# Fitting a nanobody to a cytochrome c5 family protein

One aspartate on a helix stood out in the acidic binding site of the target, a cytochrome c5 family protein. It faced both an attractive arginine and a repulsive aspartate on the starting nanobody. All structures and changes in binding described here came from computation, not from measurement.

Target sequence: MTRDAIEKRIEPLGQHYVAGENGDQQQAASGDPRSGQAVYDQFCAACHTSGVMGAPKLNNESDWEPRLAQGMETVLRHAVEGYNAMPPKGTCSDCSEDEIQAAIDYMIEDI

Starting nanobody: QVQLVESGGGLVQAGGTLKLSCAASGSVTFGSRAAWYRQAPGKQRELVASIYGKKYTEYADSVKGRFTISKDNAENTLYLRMNSLKPEDTAVYYCKADIRIGPRDYDYWGQGTQVTVSS

Structure prediction before any mutation:
Amino acid sequence: MTRDAIEKRIEPLGQHYVAGENGDQQQAASGDPRSGQAVYDQFCAACHTSGVMGAPKLNNESDWEPRLAQGMETVLRHAVEGYNAMPPKGTCSDCSEDEIQAAIDYMIEDI
Amino acid sequence: QVQLVESGGGLVQAGGTLKLSCAASGSVTFGSRAAWYRQAPGKQRELVASIYGKKYTEYADSVKGRFTISKDNAENTLYLRMNSLKPEDTAVYYCKADIRIGPRDYDYWGQGTQVTVSS
Repeated sequence: MTRDAIEKRIEPLGQHYVAGENGDQQQAASGDPRSGQAVYDQFCAACHTSGVMGAPKLNNESDWEPRLAQGMETVLRHAVEGYNAMPPKGTCSDCSEDEIQAAIDYMIEDI
Repeated sequence: QVQLVESGGGLVQAGGTLKLSCAASGSVTFGSRAAWYRQAPGKQRELVASIYGKKYTEYADSVKGRFTISKDNAENTLYLRMNSLKPEDTAVYYCKADIRIGPRDYDYWGQGTQVTVSS
């Protein structure tokens, strides 16, 4: 019961201080972040290599220019939240925003 | 140990021009993102300019048309050319850049260079 009261009081906060303080917050401590290429290869390539359903293609300037013209903050938000046919985070539910940004960086590196 | 080293700051009169440089120490390669930030005393650090990939740039509204960010691919050096400087541009200017180490890019901050614009 004690835990219920504590959990209620603190939940909006981050739930509470999860044990491990968070070991769960410590998802960050579970290892180094994935590289942009690793995230791309596993989760983004199915759509972004060939431009499926309007996805801007890897290193394709004409595809990326109109998206980048909206600003990088917008590009990142659309990738994280989902946009048109792109699912949130390209279906990488455990990717951090930094990892999603790294994948975007990989896709535009040469343009 | 990788360090970003800013240079080119100093005291300049209003209306003047400065060119800031940011170079990485050691044998490293810049990744695709780099930016300049600034922080005036008592204020939050703010983004001034960003460059992505080879040529895509973004600027804070307060500096558009006066400042230009660029990157020298051969020298792995980031620049900020600041024209028409105003007293409100007085701040410590920081570069922030991705540095490629092995298969990954990591963000590094420089230590800052002071820019002071007098009237």

Numbering runs sequentially along each chain and follows no antibody scheme. The aspartate was target Asp105, approached by the binder's CDR1 and CDR3 loops, while CDR2 met the target's nonpolar Leu68, Met72 and Ile111. Every replacement was made in the binder and judged against the running best, initially the starting design.

## Round 1: S32N

Checked in silico, S32N looked like a downgrade. Ser32 in CDR1 had rested against target Asp105 and Glu109, but the asparagine variant could not be placed reliably, so its contacts offered no explanation.

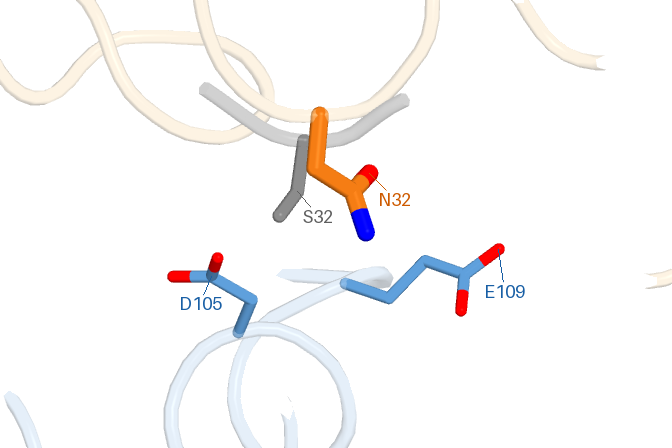
S32N beside target Asp105 and Glu109, with the old side chain gray, the new one orange and target residues blue. These views use one predicted model apiece and draw its polar contacts as dashes; the text counts only contacts that most of the models share.

## Round 2: Y52R and E58P

Under Y52R and E58P, the interface was predicted to weaken. Both CDR2 residues had touched target Met72, and Glu58 had hydrogen-bonded to its backbone. The variant had no dependable pose. Losing an aromatic ring or constraining the backbone with proline could each have been responsible.

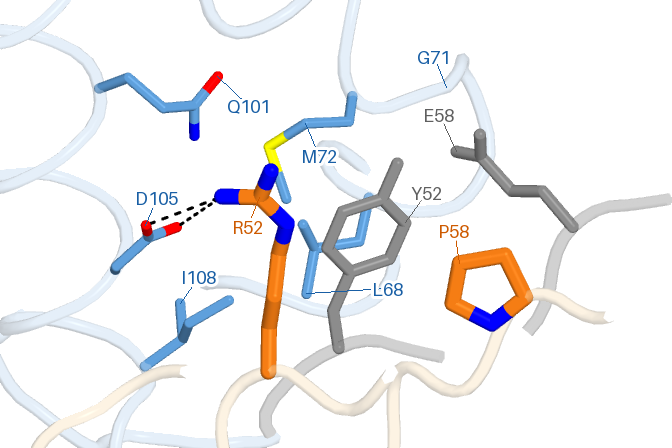
Y52R and E58P near target Leu68, Gly71, Met72 and Ile108.

## Round 3: R33S and Y106S

For R33S with Y106S, the computed verdict was an equivalent binder. In CDR1, Ser33 hydrogen-bonded to target Asp105 where arginine had formed a salt bridge. Position 106 in CDR3 only grazed target Asp32 before and after, although binder Arg104 lost its salt bridge to that residue. Neither ion pair appeared essential in this pose, and the running best stayed unchanged.

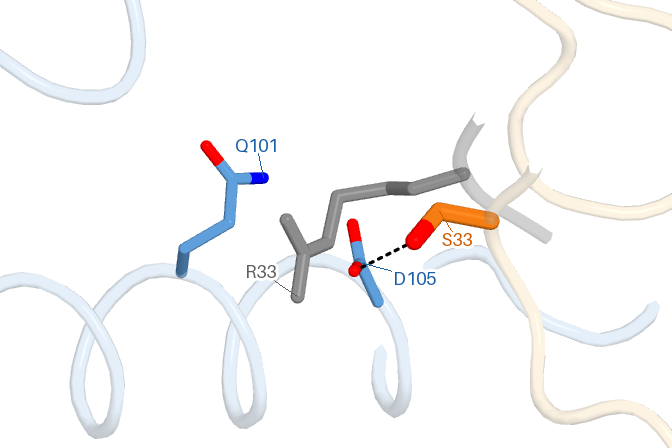
R33S beside target Gln101 and Asp105.

## Round 4: R100S and Y106T

Once R100S and Y106T were made in CDR3, the predicted interaction remained about that of the running best. Ser100 gave up the arginine's salt bridge to target Glu109, and binder Arg104 lost its own to target Asp32. However, Thr106 hydrogen-bonded to that aspartate, and binder Pro103 gained a backbone hydrogen bond with target Ser35. Gains plausibly offset losses, and the pair was not kept.

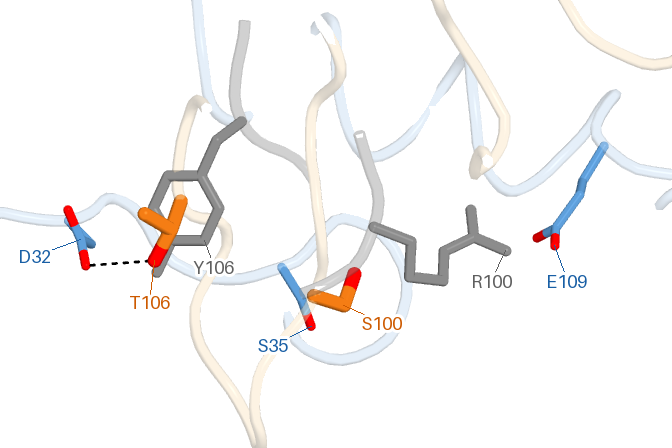
R100S and Y106T with target Asp32, Ser35 and Glu109.

## Round 5: R33N and D98P

Modelled together, R33N and D98P looked like a wash. Asn33 held target Asp105 by a hydrogen bond in place of a salt bridge. Pro98 in CDR3 removed a negative charge near the same aspartate but made no lasting contact. Less repulsion may have balanced less attraction; neither replacement was retained.

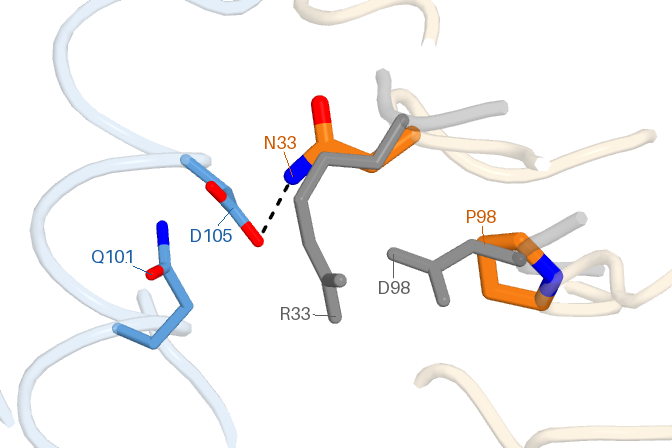
R33N and D98P near target Gln101 and Asp105.

## Round 6: S32R and R100G

Under S32R and R100G, the modelled interface became neither stronger nor weaker. Gly100 lost the salt bridge to target Glu109, while Arg32 formed one and lay against target Asp105 and Tyr106. The ion pair had effectively moved from CDR3 to CDR1, and position 32 could evidently house a long side chain. The starting design remained the running best.

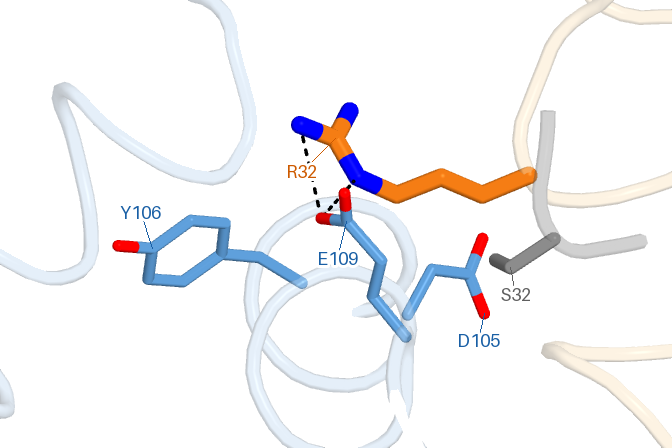
S32R with target Asp105, Tyr106 and Glu109.

## Round 7: R104H

The R104H variant was predicted to be an equivalent binder. Histidine at this CDR3 position lost the salt bridge to target Asp32 but kept the contact with target Ser35 and the hydrogen bond to the backbone of target Pro33. The bridge apparently contributed little, as is common for ion pairs exposed to water. The replacement was not adopted.

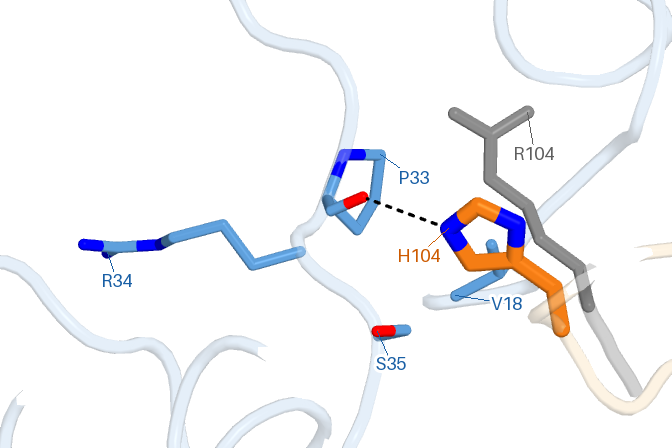
R104H near target Pro33, Arg34 and Ser35, with the old binder laid onto the new pose.

## Round 8: Y56L and E58I

Once Y56L and E58I were made in CDR2, the predicted interaction was strengthened. Tyr56 had touched target Leu68 and Ile111; Leu56 met target Glu61, Glu65 and Ile111. Ile58 settled against target Ala69, leaving the glutamate's contacts with target Gly71 and Met72.

The binder also shifted, bringing its Tyr52 onto target Leu68, its Ser32 onto target Ile108 and its Arg33 onto target Met72. Better nonpolar packing probably outweighed the loss of a backbone hydrogen bond from binder Lys54 and a salt bridge from binder Arg104. Neither replacement could be credited alone, and both entered the running best.

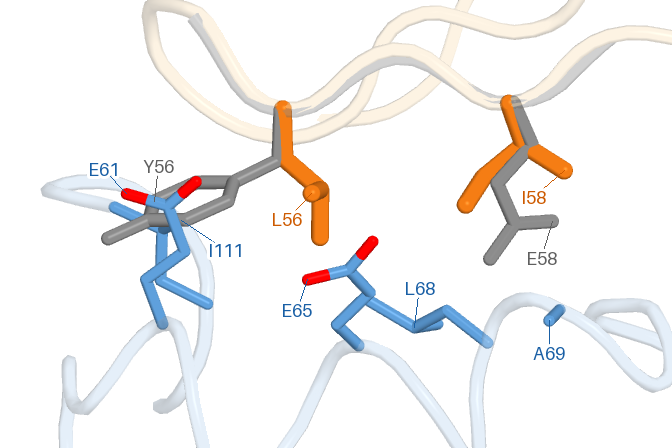
Y56L and E58I with target Glu61, Glu65, Leu68, Ala69 and Ile111, the old binder laid onto the new pose.

## Round 9: S32A and K54R

In silico, S32A with K54R appeared to make little difference. Ala32 lost the serine's hydrogen bond to the backbone of target Asp105 but still nestled against that residue and target Ile108 and Glu109. Arg54 in CDR2 preserved the lysine's salt bridge to target Asp110 and added a backbone hydrogen bond with target Ile111. These conservative replacements were not carried forward.

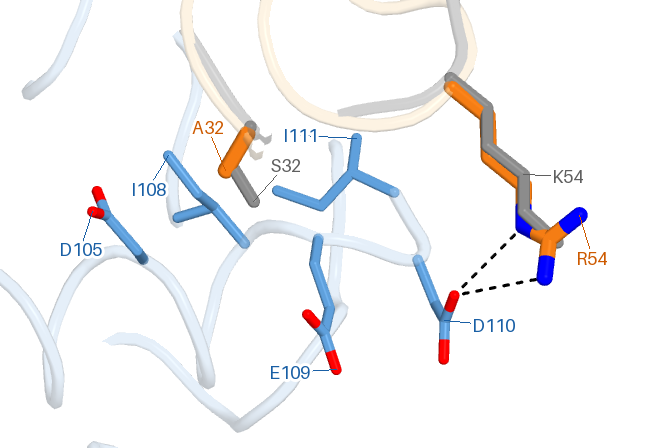
S32A and K54R along target Asp105 and Ile108 through Ile111.

## Round 10: Y52I and K54R

Under Y52I and K54R, the interface was predicted to become far weaker. Binder Tyr52 had covered target Leu68, Met72 and Ile108, and Lys54 had paired with target Asp110; the variant found no convincing pose. Because K54R had been tolerated in round 9, suspicion fell on Y52I. Isoleucine is nonpolar but lacks the reach and flat face of a ring.

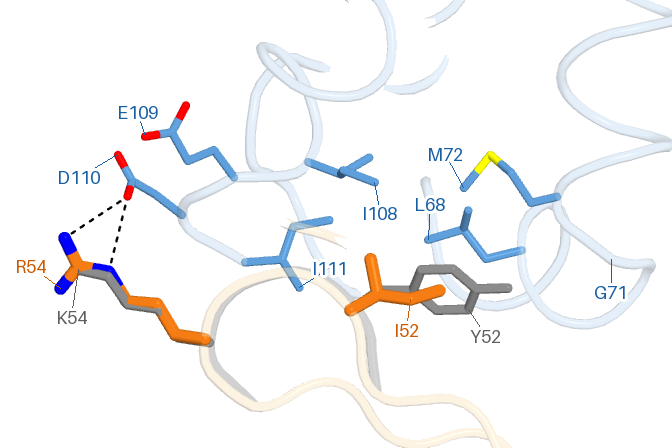
Y52I and K54R near target Leu68, Met72, Ile108 and Asp110.

## Round 11: S32K and Y52R

For S32K with Y52R, the computed verdict was a severely impaired binder. No reliable pose remained to compare with the fit of Ser32 against the target's Asp105 helix or Tyr52 against its nonpolar patch. Although the site was acidic overall, Arg52 would have brought charge to a hydrophobic part of it. Lys32 may also have contributed.

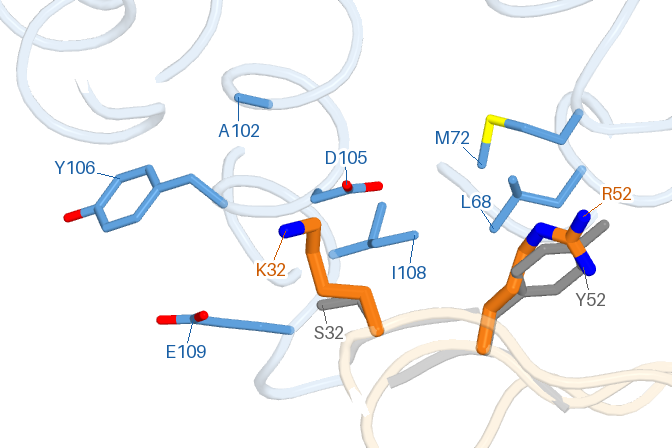
S32K and Y52R near target Leu68, Met72, Asp105 and Glu109, with the variant laid onto the earlier design's pose.

## Round 12: Y52K and P103S

Once Y52K and P103S were made, the predicted interaction was badly undermined, and the binder's placement became uncertain. Pro103 in CDR3 had merely brushed target Ser35, whereas Tyr52 had spanned the nonpolar patch. Exchanging the ring for a flexible, charged chain was the likelier cause, although losing proline might also have loosened CDR3.

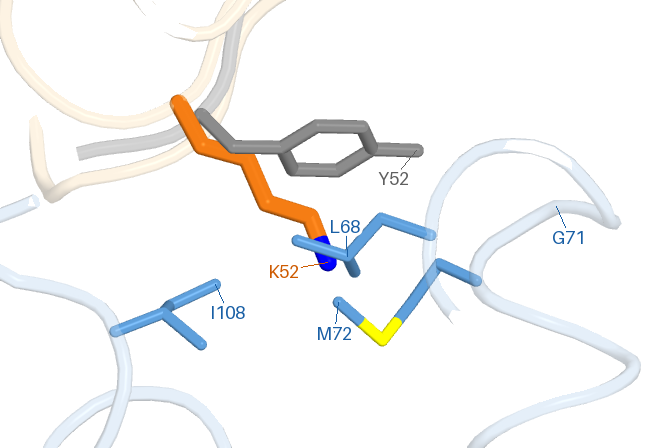
Y52K near target Leu68, Gly71, Met72 and Ile108, with the variant laid onto the earlier design's pose.

## Round 13: R33N and D105S

Checked by computation, R33N with D105S looked like a step down. Binder Arg33 had touched target Met72 and Gln101 and formed a salt bridge with target Asp105; the shorter asparagine scarcely reached them. Replacing the binder's own Asp105, in CDR3, removed a like charge near target Asp105 but did not rescue the pair. Unlike in round 5, Asn33 made no hydrogen bond, so reach may have mattered more in the shifted pose.

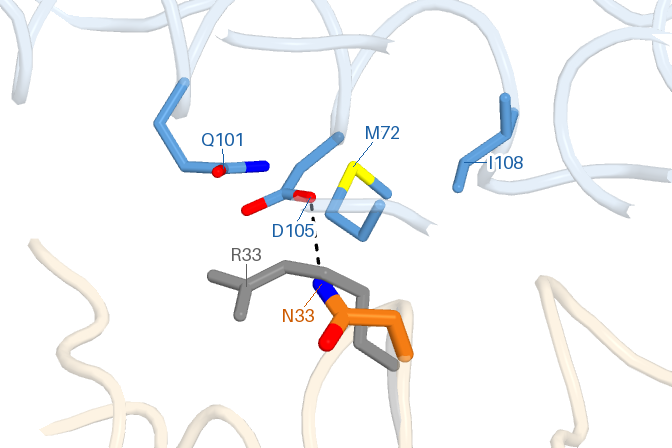
R33N with target Met72, Gln101, Asp105 and Ile108.

## Round 14: V28G and S32A

Under V28G and S32A in CDR1, the modelled interface became stronger. Position 28 had no persistent target contact with either residue. Ala32 again lost the serine's hydrogen bond while staying against target Asp105, Ile108 and Glu109, and binder Lys54 and Lys55 gained backbone hydrogen bonds with target Ile111. Glycine may have let the loop settle differently, but the contacts did not establish which replacement helped. Both joined the running best.

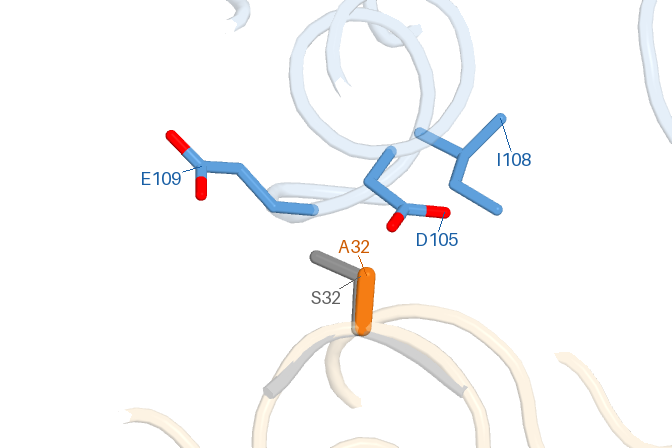
S32A beside target Asp105, Ile108 and Glu109, with the old binder laid onto the new pose.

## Round 15: D98L

For D98L, the predicted verdict was an improved binder. Binder Asp98 had held a negative charge close to target Asp105, and leucine replaced that repulsion with a packing contact. This apparently outweighed lost contacts between binder Arg33 and target Met72, and between binder Lys55 and target Ile111. Proline had also removed the charge in round 5, but it had made no steady contact and had come with the loss of Arg33. D98L was carried forward.

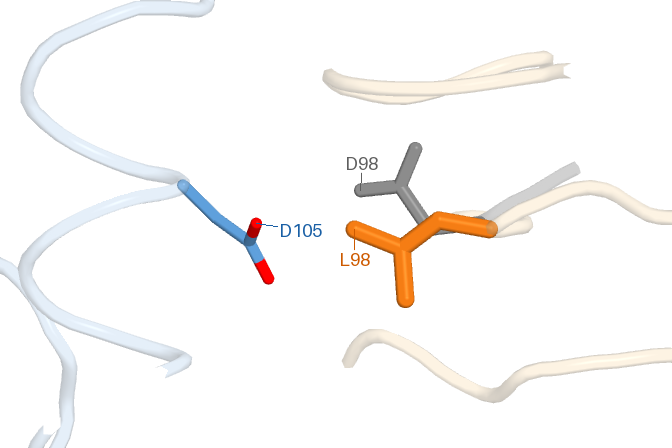
D98L beside target Asp105.

## Round 16: Y52L and K54Y

Once Y52L and K54Y were made, the computed interaction was greatly weakened. Leu52 still touched target Leu68 but no longer reached target Met72 or Ile108. Tyr54 kept the backbone hydrogen bond with target Ile111, while its link to target Asp110 changed from a salt bridge to a hydrogen bond. Either loss could have mattered, although poorer coverage of the patch agreed with the earlier results at position 52.

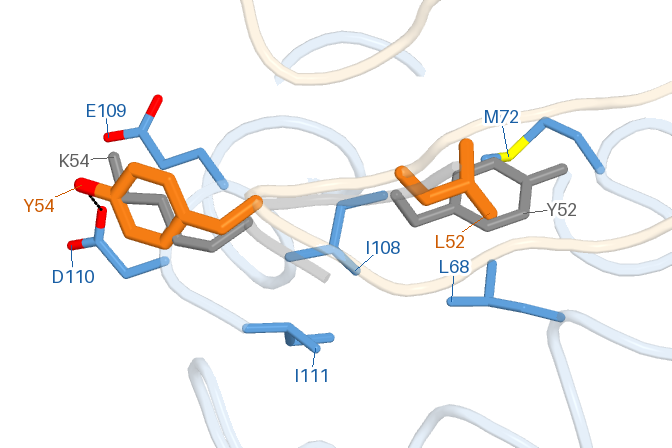
Y52L and K54Y near target Leu68, Met72, Ile108, Asp110 and Ile111.

## Round 17: L56I

Checked in silico, L56I looked like a poorer binder. Ile56 kept the leucine's contacts with target Glu65 and Ile111 and added target Glu61 and Leu68, so the contacts did not explain the decline. Branching nearer the backbone may have suited CDR2 less well. Leucine was retained.

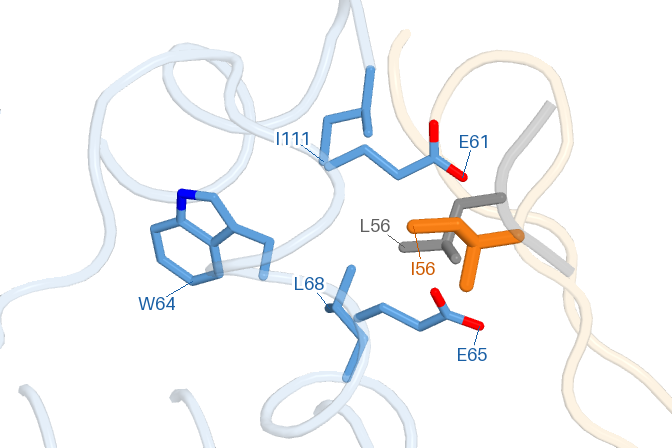
L56I among target Glu61, Trp64, Glu65, Leu68 and Ile111.

## The final design

The best design came from round 15 and carried V28G, S32A, Y56L, E58I and D98L. It was predicted to bind far better than the starting nanobody, with moderate confidence in the modelled interface.

Final sequence: QVQLVESGGGLVQAGGTLKLSCAASGSGTFGARAAWYRQAPGKQRELVASIYGKKLTIYADSVKGRFTISKDNAENTLYLRMNSLKPEDTAVYYCKALIRIGPRDYDYWGQGTQVTVSS

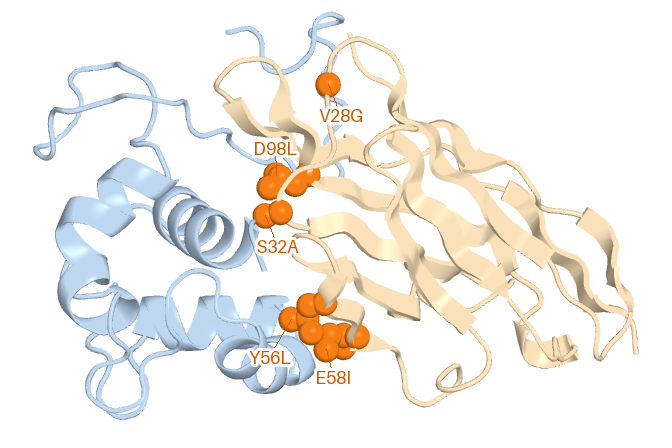
The final complex, with the target pale blue, the binder pale orange and side chains that differ from the start as orange spheres.

## What the target wanted from a binder

The predictions favored a nonpolar CDR2 surface, with Tyr52 across target Leu68, Met72 and Ile108, Leu56 against target Glu65 and Ile111, and Ile58 against target Leu68 and Ala69. Around target Asp105, they favored the long, positive Arg33, the uncharged Leu98, and Ala32 in combination with Gly28.

At the margins, binder Lys54, Lys55, Arg100 and Arg104 paired with target Asp110, Glu61, Glu109 and Asp32, respectively, although both arginines seemed replaceable in the starting pose.

The predictions argued against an acid at binder position 98, isoleucine at 56 and, in the starting pose, asparagine at 32. Most consistently, they favored keeping the ring at position 52: it was never replaced alone, but every variant with a charged or aliphatic residue there was predicted to bind worse.